# A minibinder against the alkyl hydroperoxide reductase subunit C/thiol-specific antioxidant domain-containing protein of Niastella yeongjuensis

Target sequence: MVIPSFKLLLVDSINYFDTRDIAKGKPFVIFYYRSNCPYSRALMDEIIKNMASFKNYQFIIATRSPFNQMKSFYTHFKLNKYKNFIAGLDIENVVPEYYNVKGVPFTAIFDNDKKLVCSFTGRIDGKVILNSINPYK

Starting binder sequence: GAPAGVPEPNSDEELIAIHVSVVMAREGIPYDEETAERYAEIGRKVFAQLSPAERARLTPDEFQRLFDEIRNR

All interfaces described here are predicted, and the changes in binding are computed from them rather than measured.

## 1. Ala25→Ser

Ala25→Ser, in the binder's first helix, is disfavored by the calculation. Alanine rests against target Phe67, and serine keeps that contact while adding a hydrogen bond to target Ser13. The bond may not repay the cost of putting a hydroxyl beside an aromatic ring.

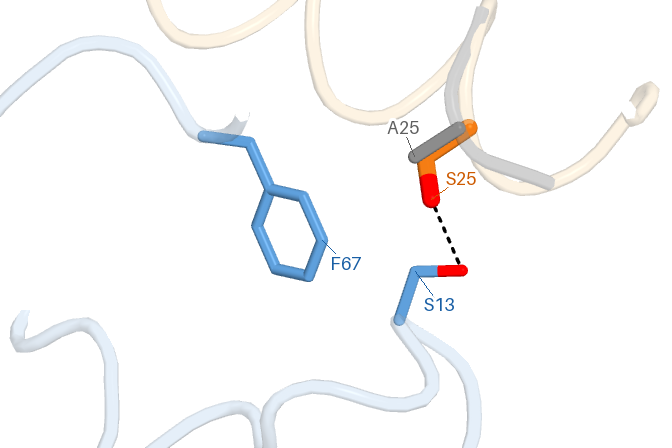
Ala25→Ser with target Ser13 and Phe67, showing the old side chain in gray, the new one in orange and target residues in blue. Each close-up shows one of several predicted models, with close polar atoms joined by dashes; the text follows the consensus of the predictions, so the two can differ.

## 2. Pro7→Gln

Pro7→Gln, in the binder's N-terminal loop, is computed to be favorable and gives the best design so far. Glutamine retains proline's contacts with target Lys102 and Gly103, reaches Val101 and forms a backbone hydrogen bond with Lys102. Unlike proline, it has a backbone NH to donate, which may help seat the loop. Binder Ala2 also meets target Gly122, while binder Pro3 touches target Tyr39 and pairs with the Arg123 backbone.

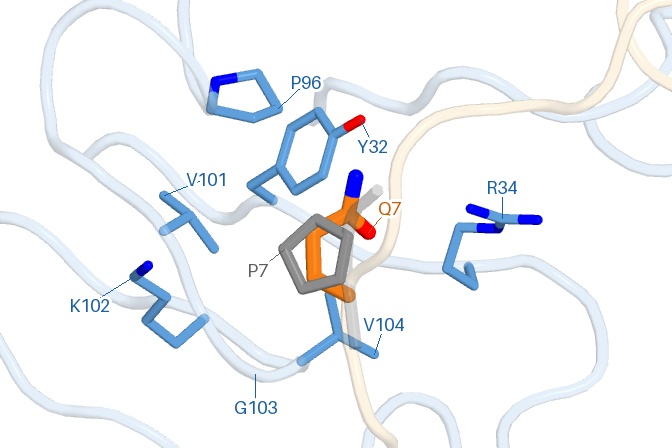
Pro7→Gln with target Val101, Lys102 and Gly103.

## 3. Ala25→Glu

Ala25→Glu leaves predicted binding essentially unchanged and is not kept. The longer side chain still touches target Phe67, reaches Ser13 and forms a salt bridge with Lys71. That pairing may only offset the cost of partly stripping water from the carboxylate.

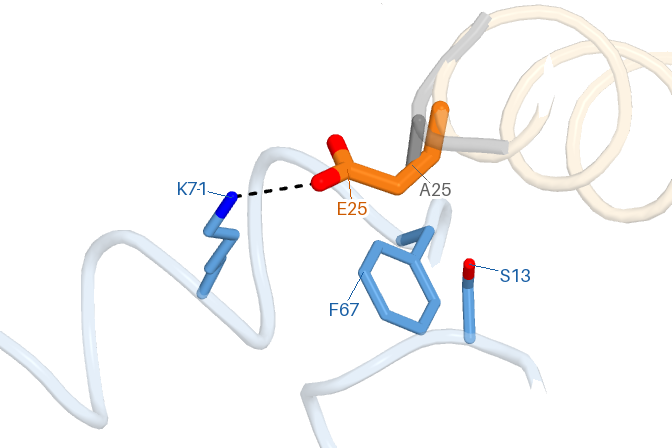
Ala25→Glu with target Ser13, Phe67 and Lys71.

## 4. Pro60→Leu

Pro60→Leu, in the binder's fourth helix, is strongly favored by the calculation and is carried forward. Proline touches target Leu9 and Ile91, whereas leucine touches only Ile91, which loses its contacts with binder Ile18 and His19. Elsewhere, target Arg34 gains a hydrogen bond from binder Gln7 and a salt bridge with binder Glu14. Leucine may suit the hydrophobic Ile91 better, but the local contacts do not explain so large a gain.

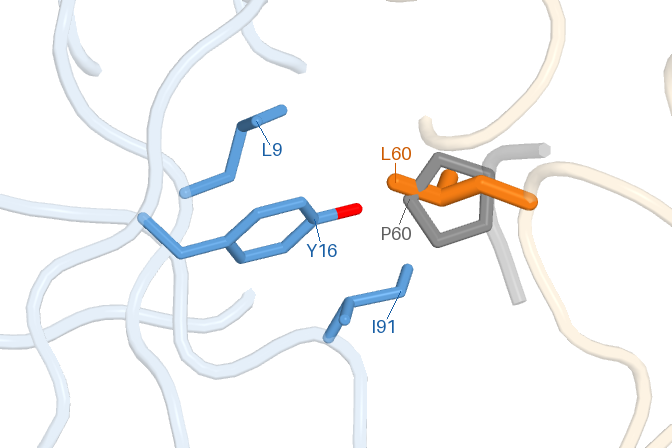
Pro60→Leu with target Leu9, Tyr16 and Ile91.

## 5. Gln7→Arg

The calculation disfavors Gln7→Arg, so glutamine stays. Arginine lies against target Pro96 and Val101 but gives up Gly103, the hydrogen bond to Arg34 and the backbone pairing with Lys102. A positive charge probably fits poorly near these two basic target residues.

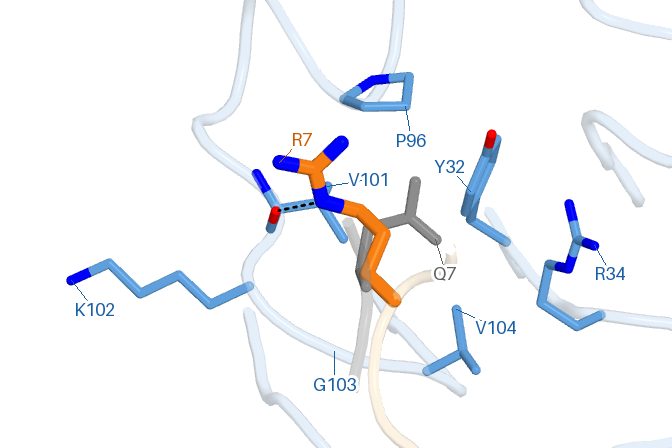
Gln7→Arg with target Arg34, Pro96, Val101, Lys102 and Gly103.

## 6. Leu60→Trp

Leu60→Trp is computed to be unfavorable relative to the best design so far. Tryptophan still contacts target Ile91 and adds a hydrogen bond from its backbone to target Glu92, but binder Gln7 loses its bond to target Arg34. The large indole may disturb how the binder sits.

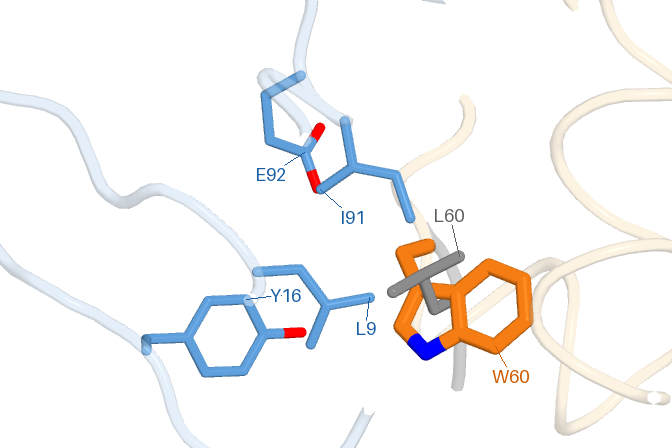
Leu60→Trp with target Ile91 and Glu92.

## 7. Ala4→Asp + Tyr31→Asp

Ala4→Asp + Tyr31→Asp, both in binder loops, is disfavored. Where alanine only grazes the target, Asp4 contacts Cys37 and Tyr39 and pairs with the Val104 backbone. Asp31 stays beside target Asn68 and adds a hydrogen bond to it. However, binder Ala2 and Pro3 lose their hold on target Gly122, Tyr39 and Arg123. This loss may outweigh the gains, though neither mutation can be blamed individually.

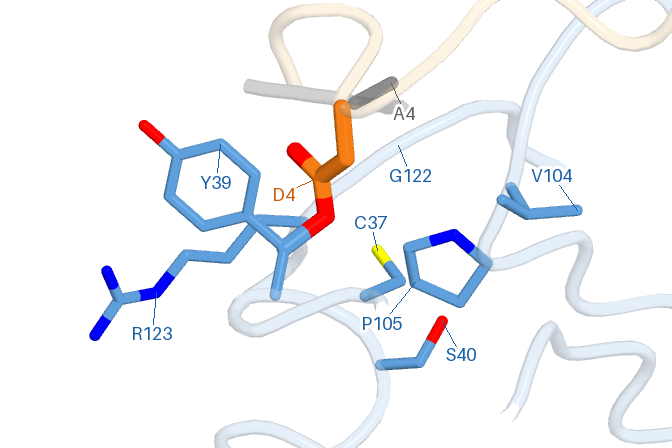
Ala4→Asp with target Cys37, Tyr39, Val104, Gly122 and Arg123.

## 8. Gly5→Met + Tyr31→Trp

Gly5→Met + Tyr31→Trp is favored by the calculation and becomes the best design so far. Methionine preserves glycine's backbone hydrogen bond with target Val104 and adds packing against Asn36, Cys37 and Val104. Tryptophan, like tyrosine, leans on target Asn68, and binder Ala2 now reaches target Arg123 and Ile124. Filling the space beside Cys37 is a plausible benefit, but the two contributions are not separated.

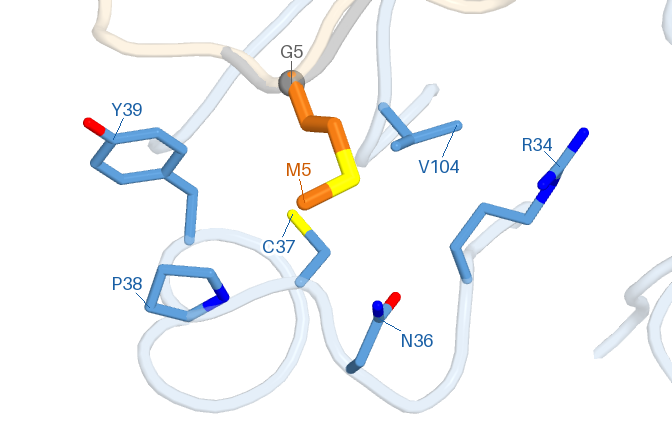
Gly5→Met with target Asn36, Cys37 and Val104.

## 9. Met5→Ala + Ala56→Glu

Met5→Ala + Ala56→Glu is computed to be unfavorable, and both mutations are dropped. Ala5 keeps the backbone bond with target Val104 but loses methionine's packing. In the binder's third helix, Glu56 turns a marginal contact with target Arg64 into a salt bridge, yet also approaches the like charge of target Glu97. Lost packing, repulsion or both could be responsible.

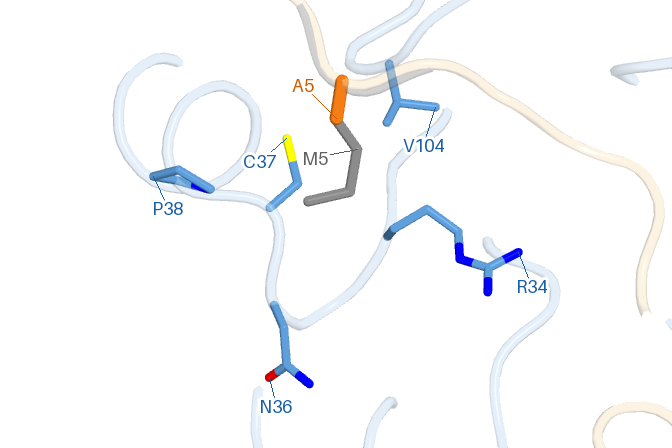
Met5→Ala with target Asn36, Cys37 and Val104.

## 10. Gln7→Ala + Ile18→Gln

The calculation strongly disfavors Gln7→Ala + Ile18→Gln. Ala7 retains the backbone bond with target Lys102 but packs only against Gly103. In the first helix, Gln18 trades isoleucine's packing along target Arg64, Ser65 and Pro66 for a hydrogen bond to the Arg64 backbone and a contact with Ile91. The salt bridge between binder Glu14 and target Arg34 also disappears. Weaker packing at either site may contribute.

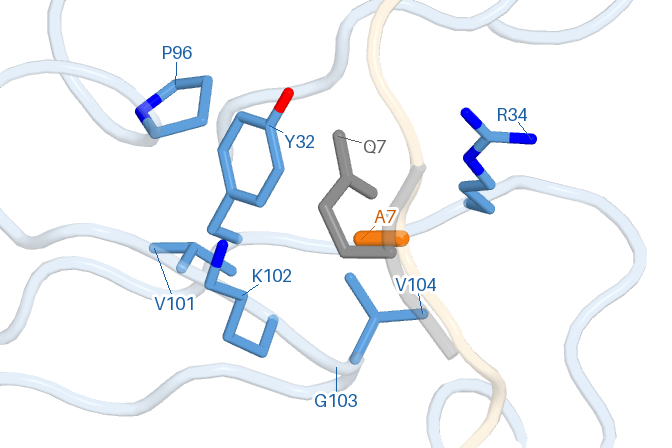
Gln7→Ala with target Val101, Lys102 and Gly103.

## 11. Ala2→Asn

Ala2→Asn, near the binder's N-terminus, is computed to be neutral, and alanine is retained. Asparagine stays against target Gly122 and Arg123, exchanging the Ile124 contact for a hydrogen bond to the Thr121 backbone. The trade appears even.

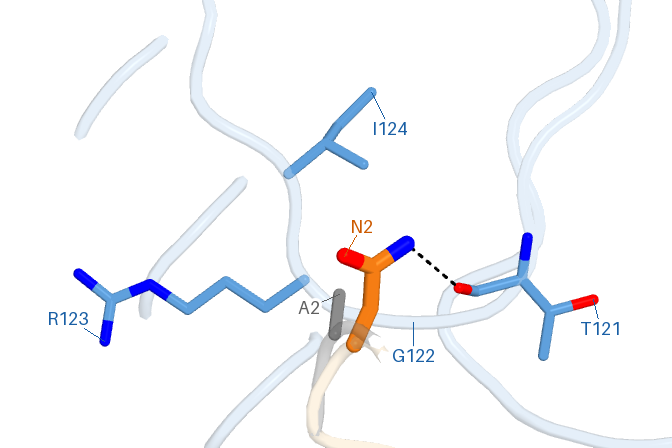
Ala2→Asn with target Thr121, Gly122, Arg123 and Ile124.

## 12. Val6→Ile

Val6→Ile makes no appreciable difference to the calculation and is set aside. Both side chains merely brush target Lys102 and Gly103, so the extra carbon seems to find nothing to pack against.

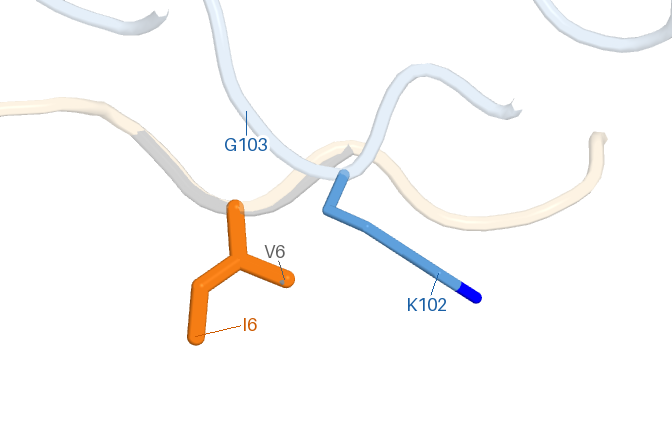
Val6→Ile with target Lys102 and Gly103.

## 13. Ala2→Asn + Leu60→Phe

Ala2→Asn + Leu60→Phe is neither favored nor disfavored, and the best design so far stands. Asn2 repeats its earlier trade, and Phe60 takes over leucine's contact with target Ile91. Binder Glu14 loses target Arg34, and binder Val22 loses target Phe67. Since Ala2→Asn alone is neutral, phenylalanine appears tolerated at position 60.

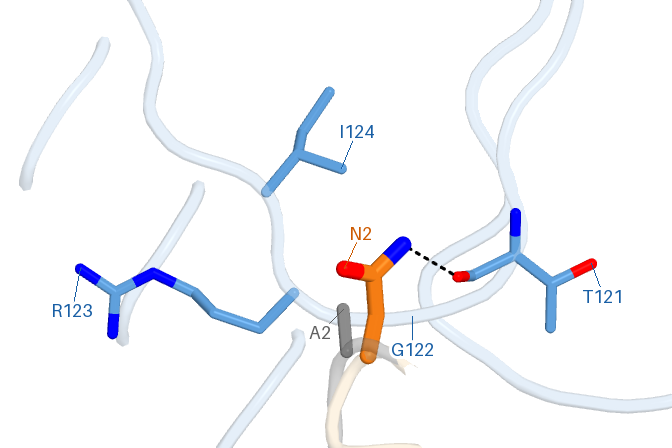
Ala2→Asn with target Thr121, Gly122, Arg123 and Ile124.

## 14. Gln7→Asp

Gln7→Asp is computed to be about even with the best design so far and is not adopted. Aspartate keeps the backbone bond with target Lys102, packs against Val101, Gly103 and Val104, and forms a salt bridge with Arg34. Binder Glu14 loses its own bridge to that arginine, so one ion pair seems simply to replace another.

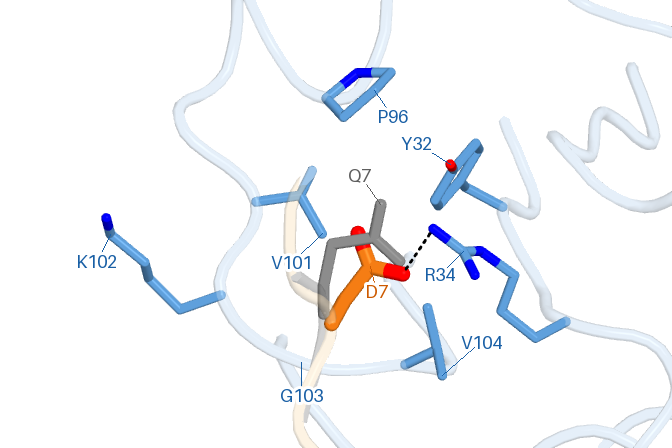
Gln7→Asp with target Arg34, Val101, Lys102, Gly103 and Val104.

## 15. Ala25→Phe

Ala25→Phe is computed to be strongly unfavorable. The ring extends alanine's contact with target Phe67 to Asn68 and Lys71, while binder Arg26 loses a hydrogen bond to target Tyr16. The site probably has room for slender glutamate but not for a rigid ring.

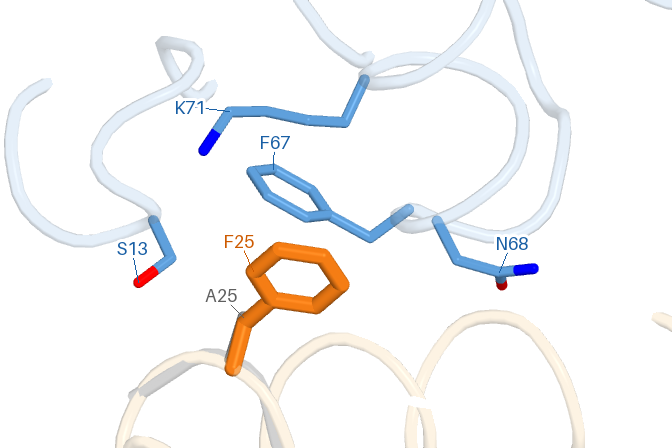
Ala25→Phe with target Phe67, Asn68 and Lys71.

## 16. Met5→Leu

Met5→Leu is disfavored by the calculation. Leucine touches target Tyr39 instead of Asn36, Cys37 and Val104, and the backbone bond with Val104 is lost. The binder shifts, gaining first-helix contacts with target Pro66 and Ile91 as its Ala2 and Pro3 lose packing. A branched side chain may not fit where flexible methionine does.

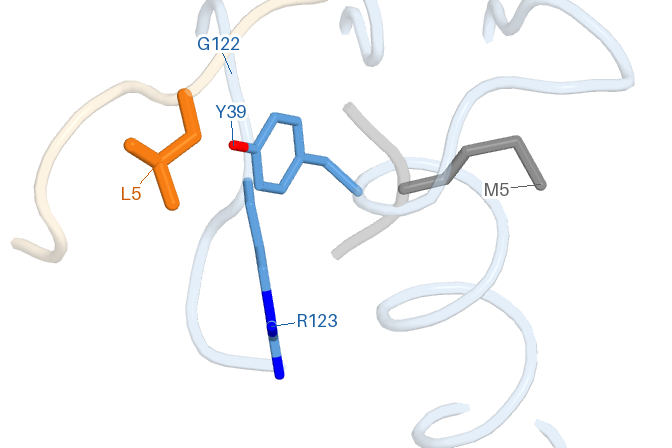
Met5→Leu with target Tyr39, Gly122 and Arg123, the old binder overlaid on the new pose.

## 17. Val22→Trp

Val22→Trp, in the first helix, brings no clear computed change and is not kept. Tryptophan leaves valine's partners, target Leu9 and Phe67, for Ile91. Binder Glu14 and Ala17 gain contact with target Pro66 as binder Ile18 loses it, suggesting that packing is redistributed rather than improved.

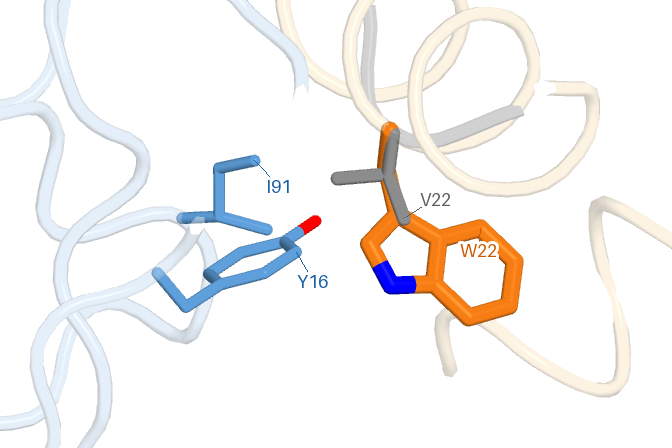
Val22→Trp with target Tyr16 and Ile91, the old binder overlaid on the new pose.

## 18. Val6→Gln

The calculation is indifferent to Val6→Gln, so valine remains. Glutamine also only skims target Lys102 and Gly103. With polar and nonpolar replacements faring alike, this side chain probably contributes little.

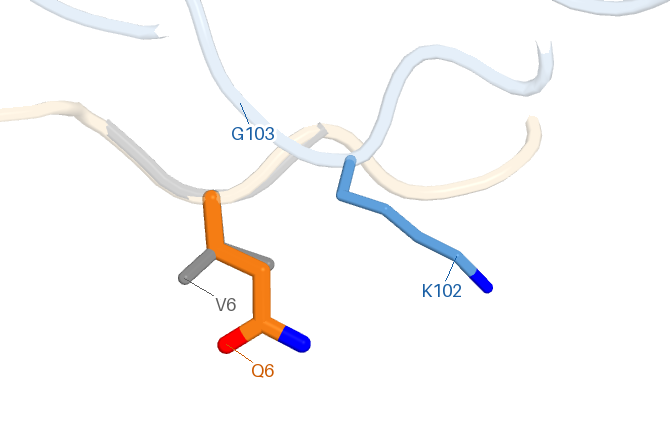
Val6→Gln with target Lys102 and Gly103.

## 19. Asn10→Gln

Asn10→Gln, in the loop before the binder's first helix, is computed to be neutral and is not adopted. Glutamine keeps the hydrogen bond to target Arg64, adds another to its backbone and packs against it. Binder Leu60 also reaches target Leu9 and Tyr16. Why these additions bring no gain is unclear.

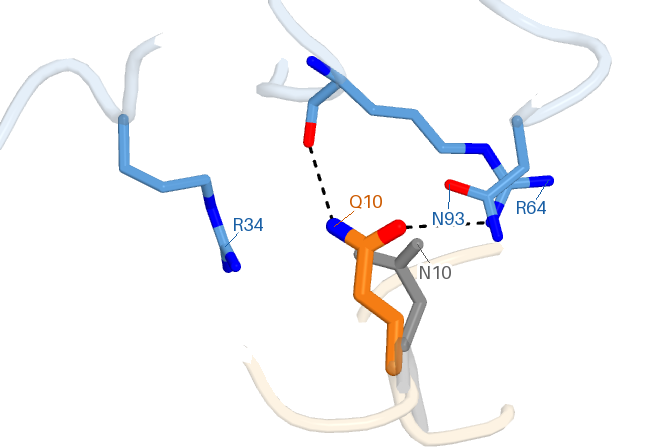
Asn10→Gln with target Arg34, Arg64 and Asn93.

## The best design and what the target wants

The best design overall is variant 8, carrying Gly5→Met + Pro7→Gln + Tyr31→Trp + Pro60→Leu. It is strongly favored over the start by the calculation, and its interface is predicted with confidence.

Final binder sequence: GAPAMVQEPNSDEELIAIHVSVVMAREGIPWDEETAERYAEIGRKVFAQLSPAERARLTLDEFQRLFDEIRNR

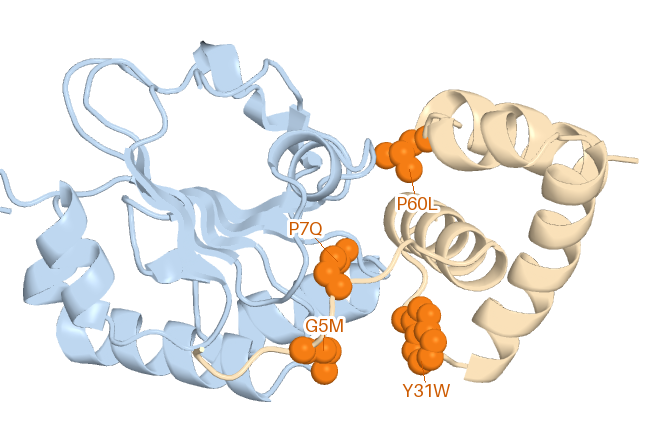
The final complex, with the target in pale blue, the binder in pale orange and side chains that differ from the start as orange spheres.

The predictions favor an N-terminal loop whose backbone pairs with the target: binder position 3 with Arg123, 5 with Val104 and 7 with Lys102. Position 5 does best with methionine beside target Cys37. Position 7, near target Arg34, suits glutamine or aspartate better than proline or arginine, while positions 2 and 6 tolerate the substitutions tried.

Along the first helix, the favored design has Glu14 paired with target Arg34, hydrophobic Ile18 against target Arg64 to Pro66, and Ser21, Val22 and Ala25 around target Phe67. Binder Trp31 meets target Asn68, although its own contribution is unresolved. Position 60 favors leucine against target Ile91, with phenylalanine apparently acceptable.

The calculation argues against serine and especially phenylalanine at binder position 25, leucine at 5, and proline or tryptophan at 60. Extra hydrogen bonds and salt bridges often bring no predicted gain, particularly when existing packing or backbone pairing is lost along the way.